The binder covers a mostly helical surface of the acyl carrier protein from Pseudomonas. Leucine, isoleucine and valine side chains form a hydrophobic patch there, bordered by small hydroxyl-bearing residues, aspartates, an arginine and a lysine from a neighbouring loop.

Target sequence: MHDIHETVREVVLRHTEAALAFLDLGPIDTQLRFDHLGASSLDIITIVSDAMRELRIKVPVEQLNSLSSIDALIDALSGAVAARASA

Starting design, a helical minibinder of 67 residues: MSERQRRAAAAEVDRLQGRVARGGSWLEVLGELLDLREENPEHQDEVLELWKVHVAAHREAEARANA

This is the structural model for those sequences.
């Protein structure tokens, strides 16, 4: 696995698209904020839970306190995957 | 998952989602959902699927209320 960030990005995007499919958004720009996409707090919880499960990581929730965008989520989870990989 | 385990998990999921709907901290609820999954380690995917079913039900109820 040579590009952790790209792997995490793909996983997060897939779960975001799945969770927000009911909004019929078309292609999603990861620079957008979750609230600008119309995502509720329940949708965000779903996305994070799915992504952590697939990536087999557990991030302390306090590290997600300032999470506002898809890119911010990708960055946070990438850090956790990288930390696991260096062990 | 046994019928008893599923009923207990569904009740917890509903309680947690109600807290978010009433303006509770979504970060705390996320942590509790992750704890609920760890309490059911052989059924983590089933607990998350229950969560998703209840999210869809909340969305449908809100759509009906606003119609």
């Amino acid at each position: 696995m040579h590009d952790i960030h790209e792997t995490v990005r793909e996983v997060v995007l897939r779960h975001t698209e799945a969770a927000l499919a009911f909004l019929d958004l078309g292609p999603i720009d990861t620079q957008l904020r979750f609230d600008h996409l119309g995502a509720s707090s329940l949708d965000i919880i779903t996305i994070v839970s799915d992504a952590m499960r697939e990536l087999r990581i557990k991030v302390p929730v306090e590290q997600l306190n300032s999470l506002s965008s898809i890119d911010a989520l990708i960055d946070a989870l990438s850090g956790a995957v990288a930390a696991r990989a260096s062990a | 998952m046994s019928e008893r385990q599923r009923r207990a998990a569904a009740a917890e999921v509903d309680r947690l989602q109600g807290r978010v709907a009433r303006g509770g901290s979504w970060l705390e609820v996320l942590g509790e959902l992750l704890d609920l999954r760890e309490e059911n380690p052989e059924h983590q995917d089933e607990v998350l699927e229950l969560w998703k079913v209840h999210v869809a039900a909340h969305r449908e109820a809100e759509a009906r209320a606003n119609a």

All structures and effects described here are predictions from a model, and none has been checked by experiment. Each variant is built on the working design, meaning the highest-ranked sequence so far, and is compared with it.

W51E, in the binder's third helix, ranks far worse than the starting design. Trp51 lies across the target's Leu42, Ile45 and Thr46 and hydrogen-bonds to Thr46. With glutamate, the model finds no reliable placement for the binder, so there are no new contacts to compare. A negative charge is probably costly to bury against this largely nonpolar patch.

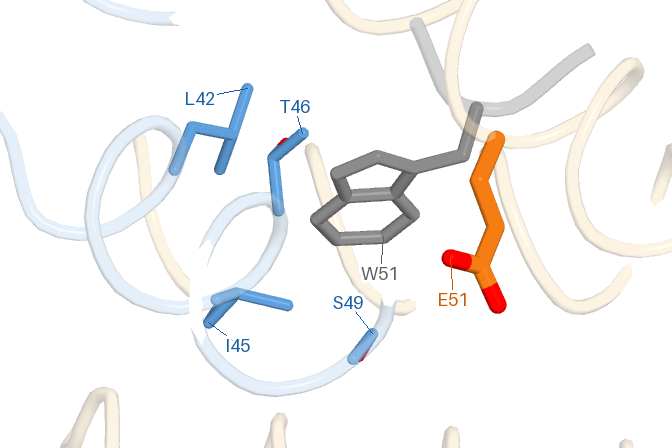
W51E, with the old side chain in gray, the new one in orange, and target Leu42, Ile45, Thr46 and Ser49 in blue. In every panel, a dashed line is a polar contact in that particular model; the text follows the consensus of the predictions, so the two can differ.

W51F gives a predicted loss. Phenylalanine still touches target Ile45, but it misses Leu42 and Thr46 and has no ring NH to donate a hydrogen bond. Elsewhere, binder Gln44 lets go of target Arg53, and binder Leu48 of target Ser49. An aromatic ring alone appears insufficient here.

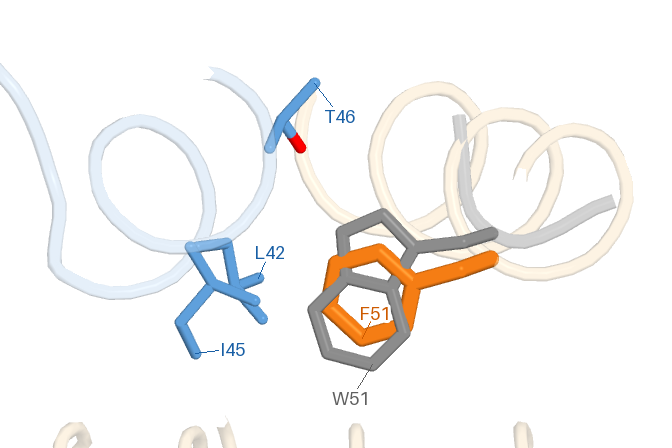
W51F beside target Leu42, Ile45 and Thr46.

With V20M, in the first helix, the modelled interface deteriorates. Methionine meets target Leu42 as valine does, but binder Gln17 loses its contact with that leucine. Target Arg53 also loses binder Gln44 and sits near the like charge of binder Lys52. The longer side chain may crowd a spot that valine already fills.

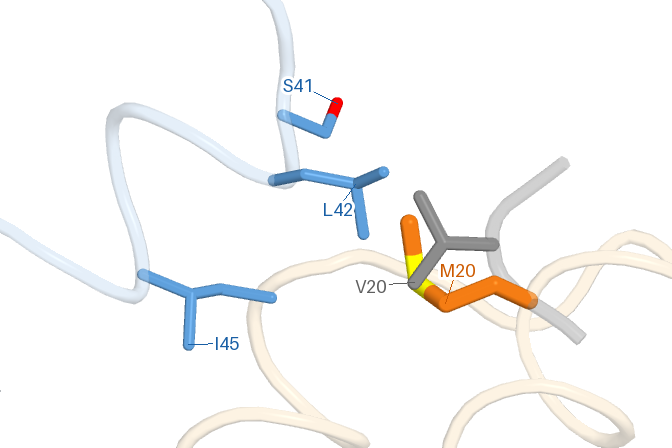
V20M with target Ser41, Leu42 and Ile45.

V20Y ranks lower. Tyrosine reaches target Ser41 as well as Leu42, yet binder Gln17 again comes away from Leu42. Extra bulk at position 20 seems to gain contact at a neighbour's expense, and the starting design remains the working design.

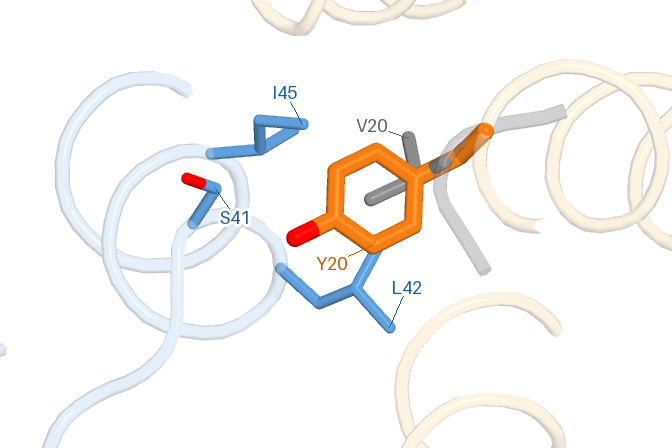
V20Y next to target Ser41, Leu42 and Ile45.

E38D, in the second helix, increases predicted affinity. Glutamate only grazes Lys58 in the target's loop, whereas aspartate forms a salt bridge with it. Binder Asp35 and Leu34 also engage the lysine, binder Leu48 shifts from target Asp50 to Arg53, and binder Arg37 is no longer close to that arginine's like charge. Since both acids carry the same charge, the benefit probably comes from where the shorter side chain holds it. E38D enters the working design.

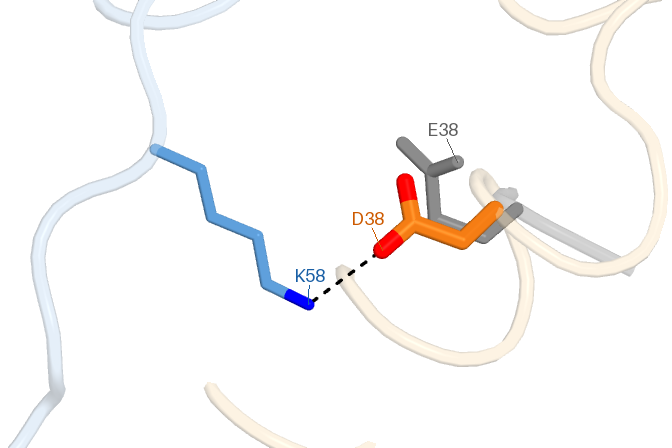
E38D and target Lys58.

W51Q leaves the ranking about level with the new working design. Glutamine gives up tryptophan's contacts with target Leu42, Ile45 and Thr46 but hydrogen-bonds to Ser49, while binder Val20 picks up target Ser41. Taken with the glutamate and phenylalanine variants, which lack E38D, this suggests that position 51 suits an uncharged side chain able to hydrogen-bond to a target hydroxyl. Trp51 stays.

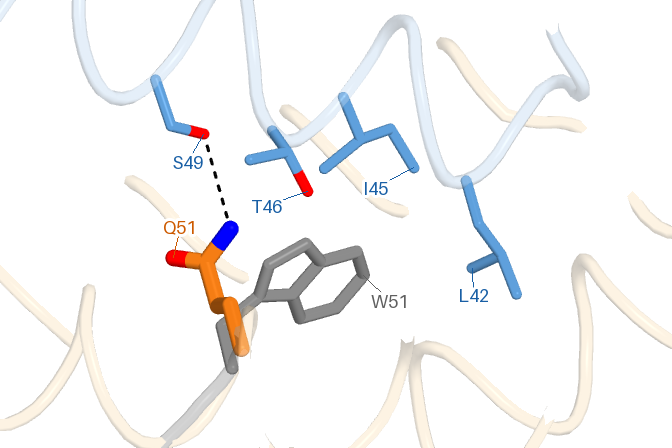
W51Q among target Leu42, Ile45, Thr46 and Ser49.

V20Y, now on the design carrying Asp38, brings a large predicted loss. As before, tyrosine adds target Ser41 to valine's contact with Leu42, and binder Gln17 parts from Leu42. Crowding remains a plausible cause, though the contacts do not explain why the penalty is greater this time.

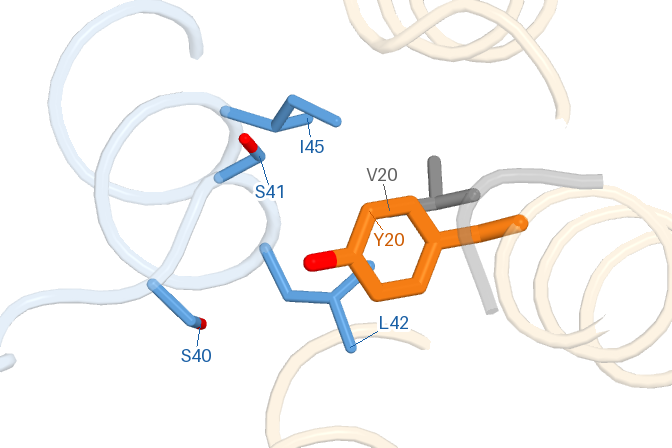
V20Y with target Ser40, Ser41, Leu42 and Ile45.

L33N, in the second helix, ranks far lower. Leu33 only brushes target Ile45 and Ser49, yet with asparagine the complex cannot be modelled with confidence. The leucine may support the binder's own core and the side chains facing the target. Asparagine, being polar and a poor helix former, would serve badly in that role.

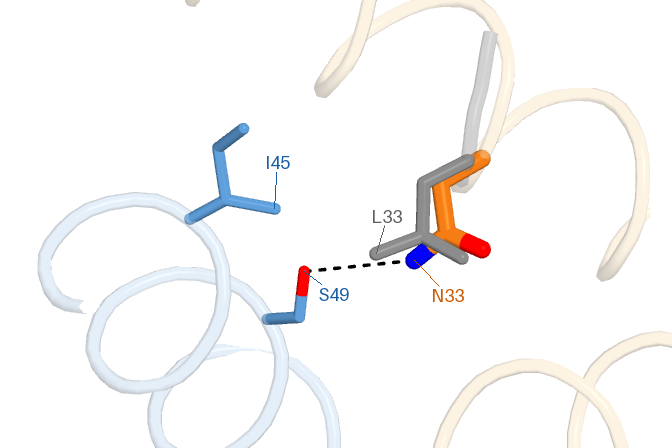
L33N near target Ile45 and Ser49.

Predicted affinity decreases with D35F, also in the second helix. Asp35 forms a salt bridge with target Lys58, while phenylalanine finds no lasting partner. Binder Leu34 also loses target Ser49 and Lys58. The change apparently trades a useful charge pair for a hydrophobic ring with nothing on the target to cover.

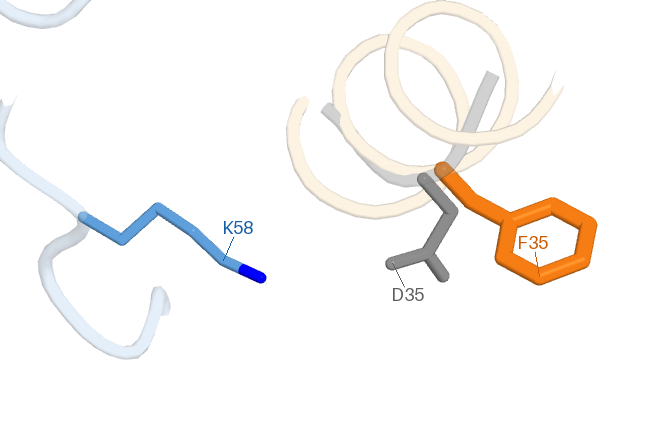
D35F and target Lys58.

With G31A the modelled interface improves. Glycine, midway along the second helix, scarcely reaches target Val61, and alanine's methyl group rests against it, although binder Leu34 loses target Ser49. The methyl probably fills a small hydrophobic gap, and alanine may also steady the helix. The working design now carries E38D and G31A.

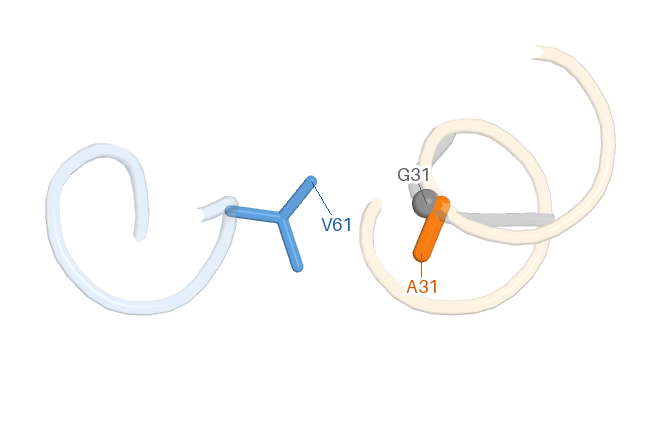
G31A beside target Val61.

Q44M, in the third helix, ranks far worse. Gln44 lies against target Arg53 and hydrogen-bonds to it, whereas methionine holds no consistent target contact. Other contacts rearrange: binder Leu34 gains target Met52, for example, while binder Leu27 loses target Val61. The amide oxygen is a good acceptor for arginine, and its removal is a likely cause.

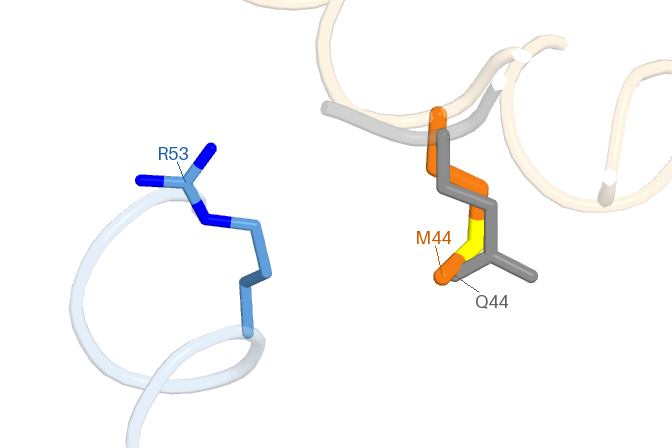
Q44M and target Arg53.

V55A, further along the third helix, is a predicted loss. Valine touches target Leu42, and alanine is too short to maintain that contact. The hydrogen bond from binder Gln44 to target Arg53 also disappears, so the cost may reflect both thinner cover over Leu42 and a looser polar edge.

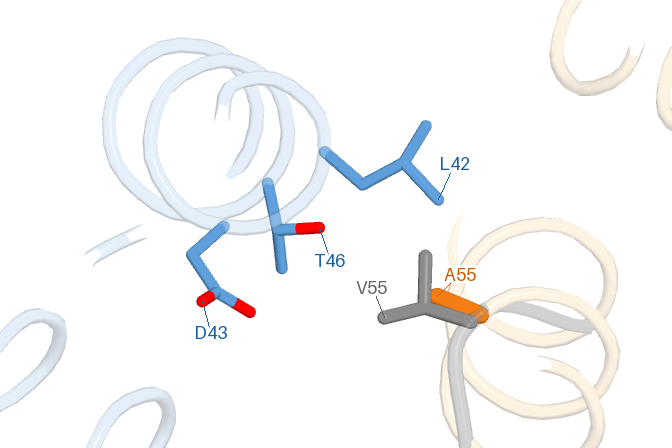
V55A with target Leu42, Asp43 and Thr46.

Q17I, in the first helix, ranks higher. Both glutamine and isoleucine sit against target Leu42, and no contact changes elsewhere, so the contact pattern alone does not explain the gain. A branched hydrocarbon is plausibly a better partner for leucine than a polar amide. Q17I joins E38D and G31A in the working design.

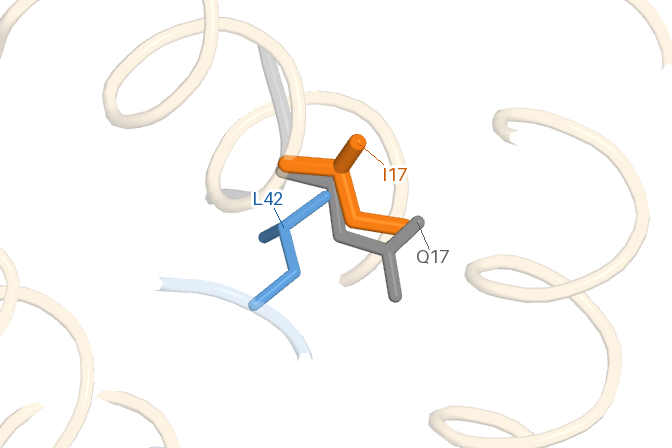
Q17I beside target Leu42.

L30F, in the second helix, makes the modelled interface deteriorate sharply. Leu30 nestles among target Ile45, Val48 and Val61, and phenylalanine keeps these and adds Leu64. Despite some new contacts elsewhere, binder Val29 loses target Ile45 and binder Leu34 loses target Lys58. The rigid ring may be too large for the hollow, disturbing how the helix sits.

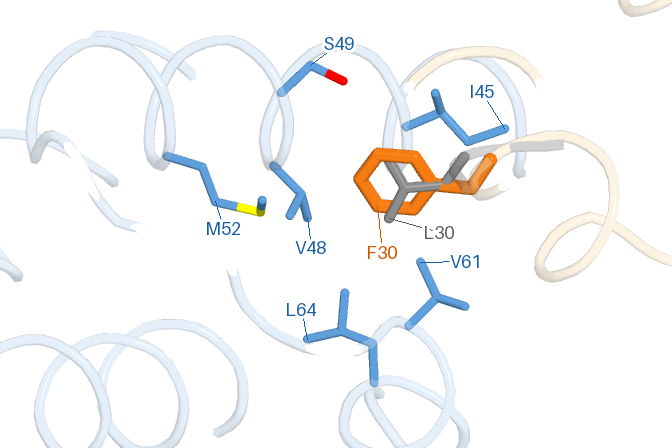
L30F among target Ile45, Val48, Ser49, Met52, Val61 and Leu64.

L30A decreases predicted affinity by a wide margin. Alanine retains target Ile45 but cannot reach Val48 or Val61, and binder Gln44 loses its hydrogen bond to target Arg53. With both a larger and a smaller side chain faring so poorly, the hollow appears to need something close to leucine's size and shape.

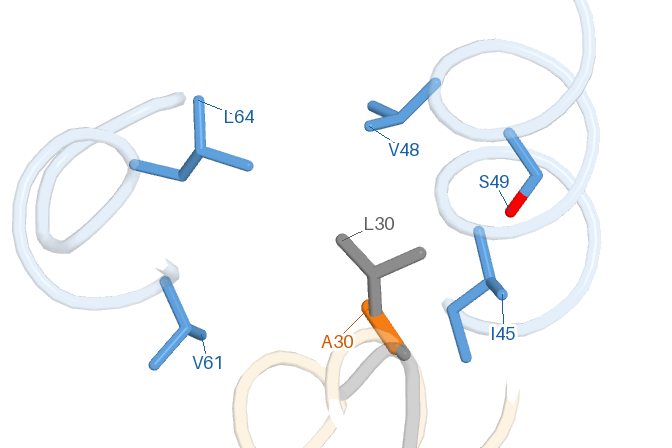
L30A among target Ile45, Val48, Ser49, Val61 and Leu64.

Q44M, repeated on the design carrying Ile17, again gives a large predicted loss. This time methionine stays against target Arg53 as glutamine does, but the hydrogen bond is gone, and binder Lys52 loses its packing against target Asp50. Simply touching the arginine seems a poor substitute for a polar interaction with it.

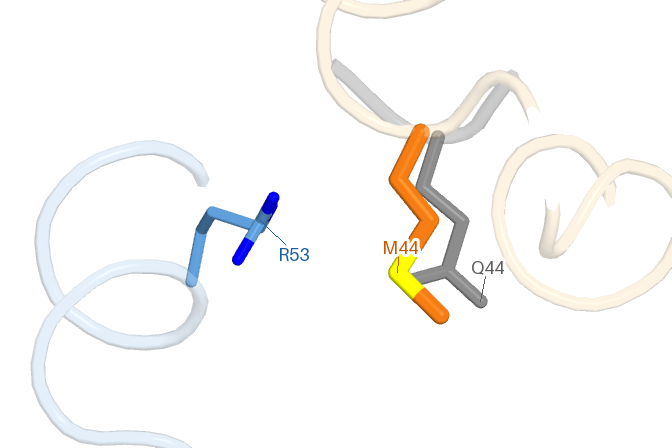
Q44M next to target Arg53.

L33F ranks worse. Phenylalanine presses on target Ser49, which leucine only skims. Binder Arg37 gains a hydrogen bond to the backbone of that serine but approaches the like charge of target Arg53, and binder Leu48 loses Arg53. Alongside the asparagine result, this suggests that position 33 needs a hydrophobic residue that fits its surroundings more than one that reaches the target. Leu33 stays.

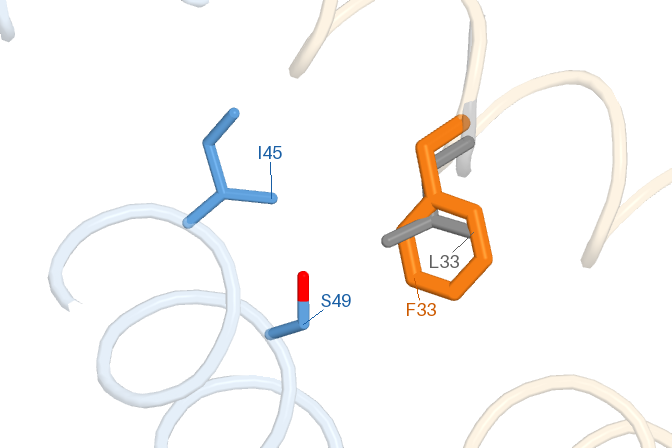
L33F near target Ile45 and Ser49.

The best design overall combines Q17I, G31A and E38D. It ranks far better than the starting design, and its interface is predicted with confidence.

Final sequence: MSERQRRAAAAEVDRLIGRVARGGSWLEVLAELLDLRDENPEHQDEVLELWKVHVAAHREAEARANA

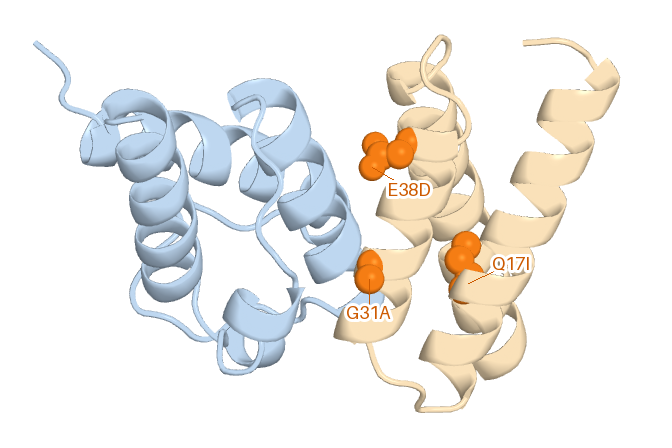
The final complex, with the target in pale blue, the binder in pale orange, and the side chains changed by Q17I, G31A and E38D as orange spheres.

Against this target, the predictions favor closely fitted aliphatic side chains over the hydrophobic patch. Binder Ile17, Val20 and Val55 gather around target Leu42. Binder Leu30 fills the space among target Ile45, Val48 and Val61, with binder Ala31 adding a small contact and Leu33 probably giving support from behind. Binder Trp26 and Leu27 also cover this face, though no variant tests them. Binder position 51 does best with a neutral hydrogen-bonding side chain, either tryptophan or glutamine.

At the charged border, the predictions favor complementary polar partners: binder Asp38 for target Lys58, with aspartate kept at binder position 35, and binder Gln44 for target Arg53. The modelled salt bridges from binder Asp45 to target Arg53 and from binder Lys52 to target Asp50 follow the same pattern. The changes to avoid in the binder are extra bulk at 20, 30 or 33, trimming 30 or 55 to alanine, a small polar residue at 33, a negative charge or a ring that cannot hydrogen-bond at 51, and hydrophobic replacements at 35 or 44.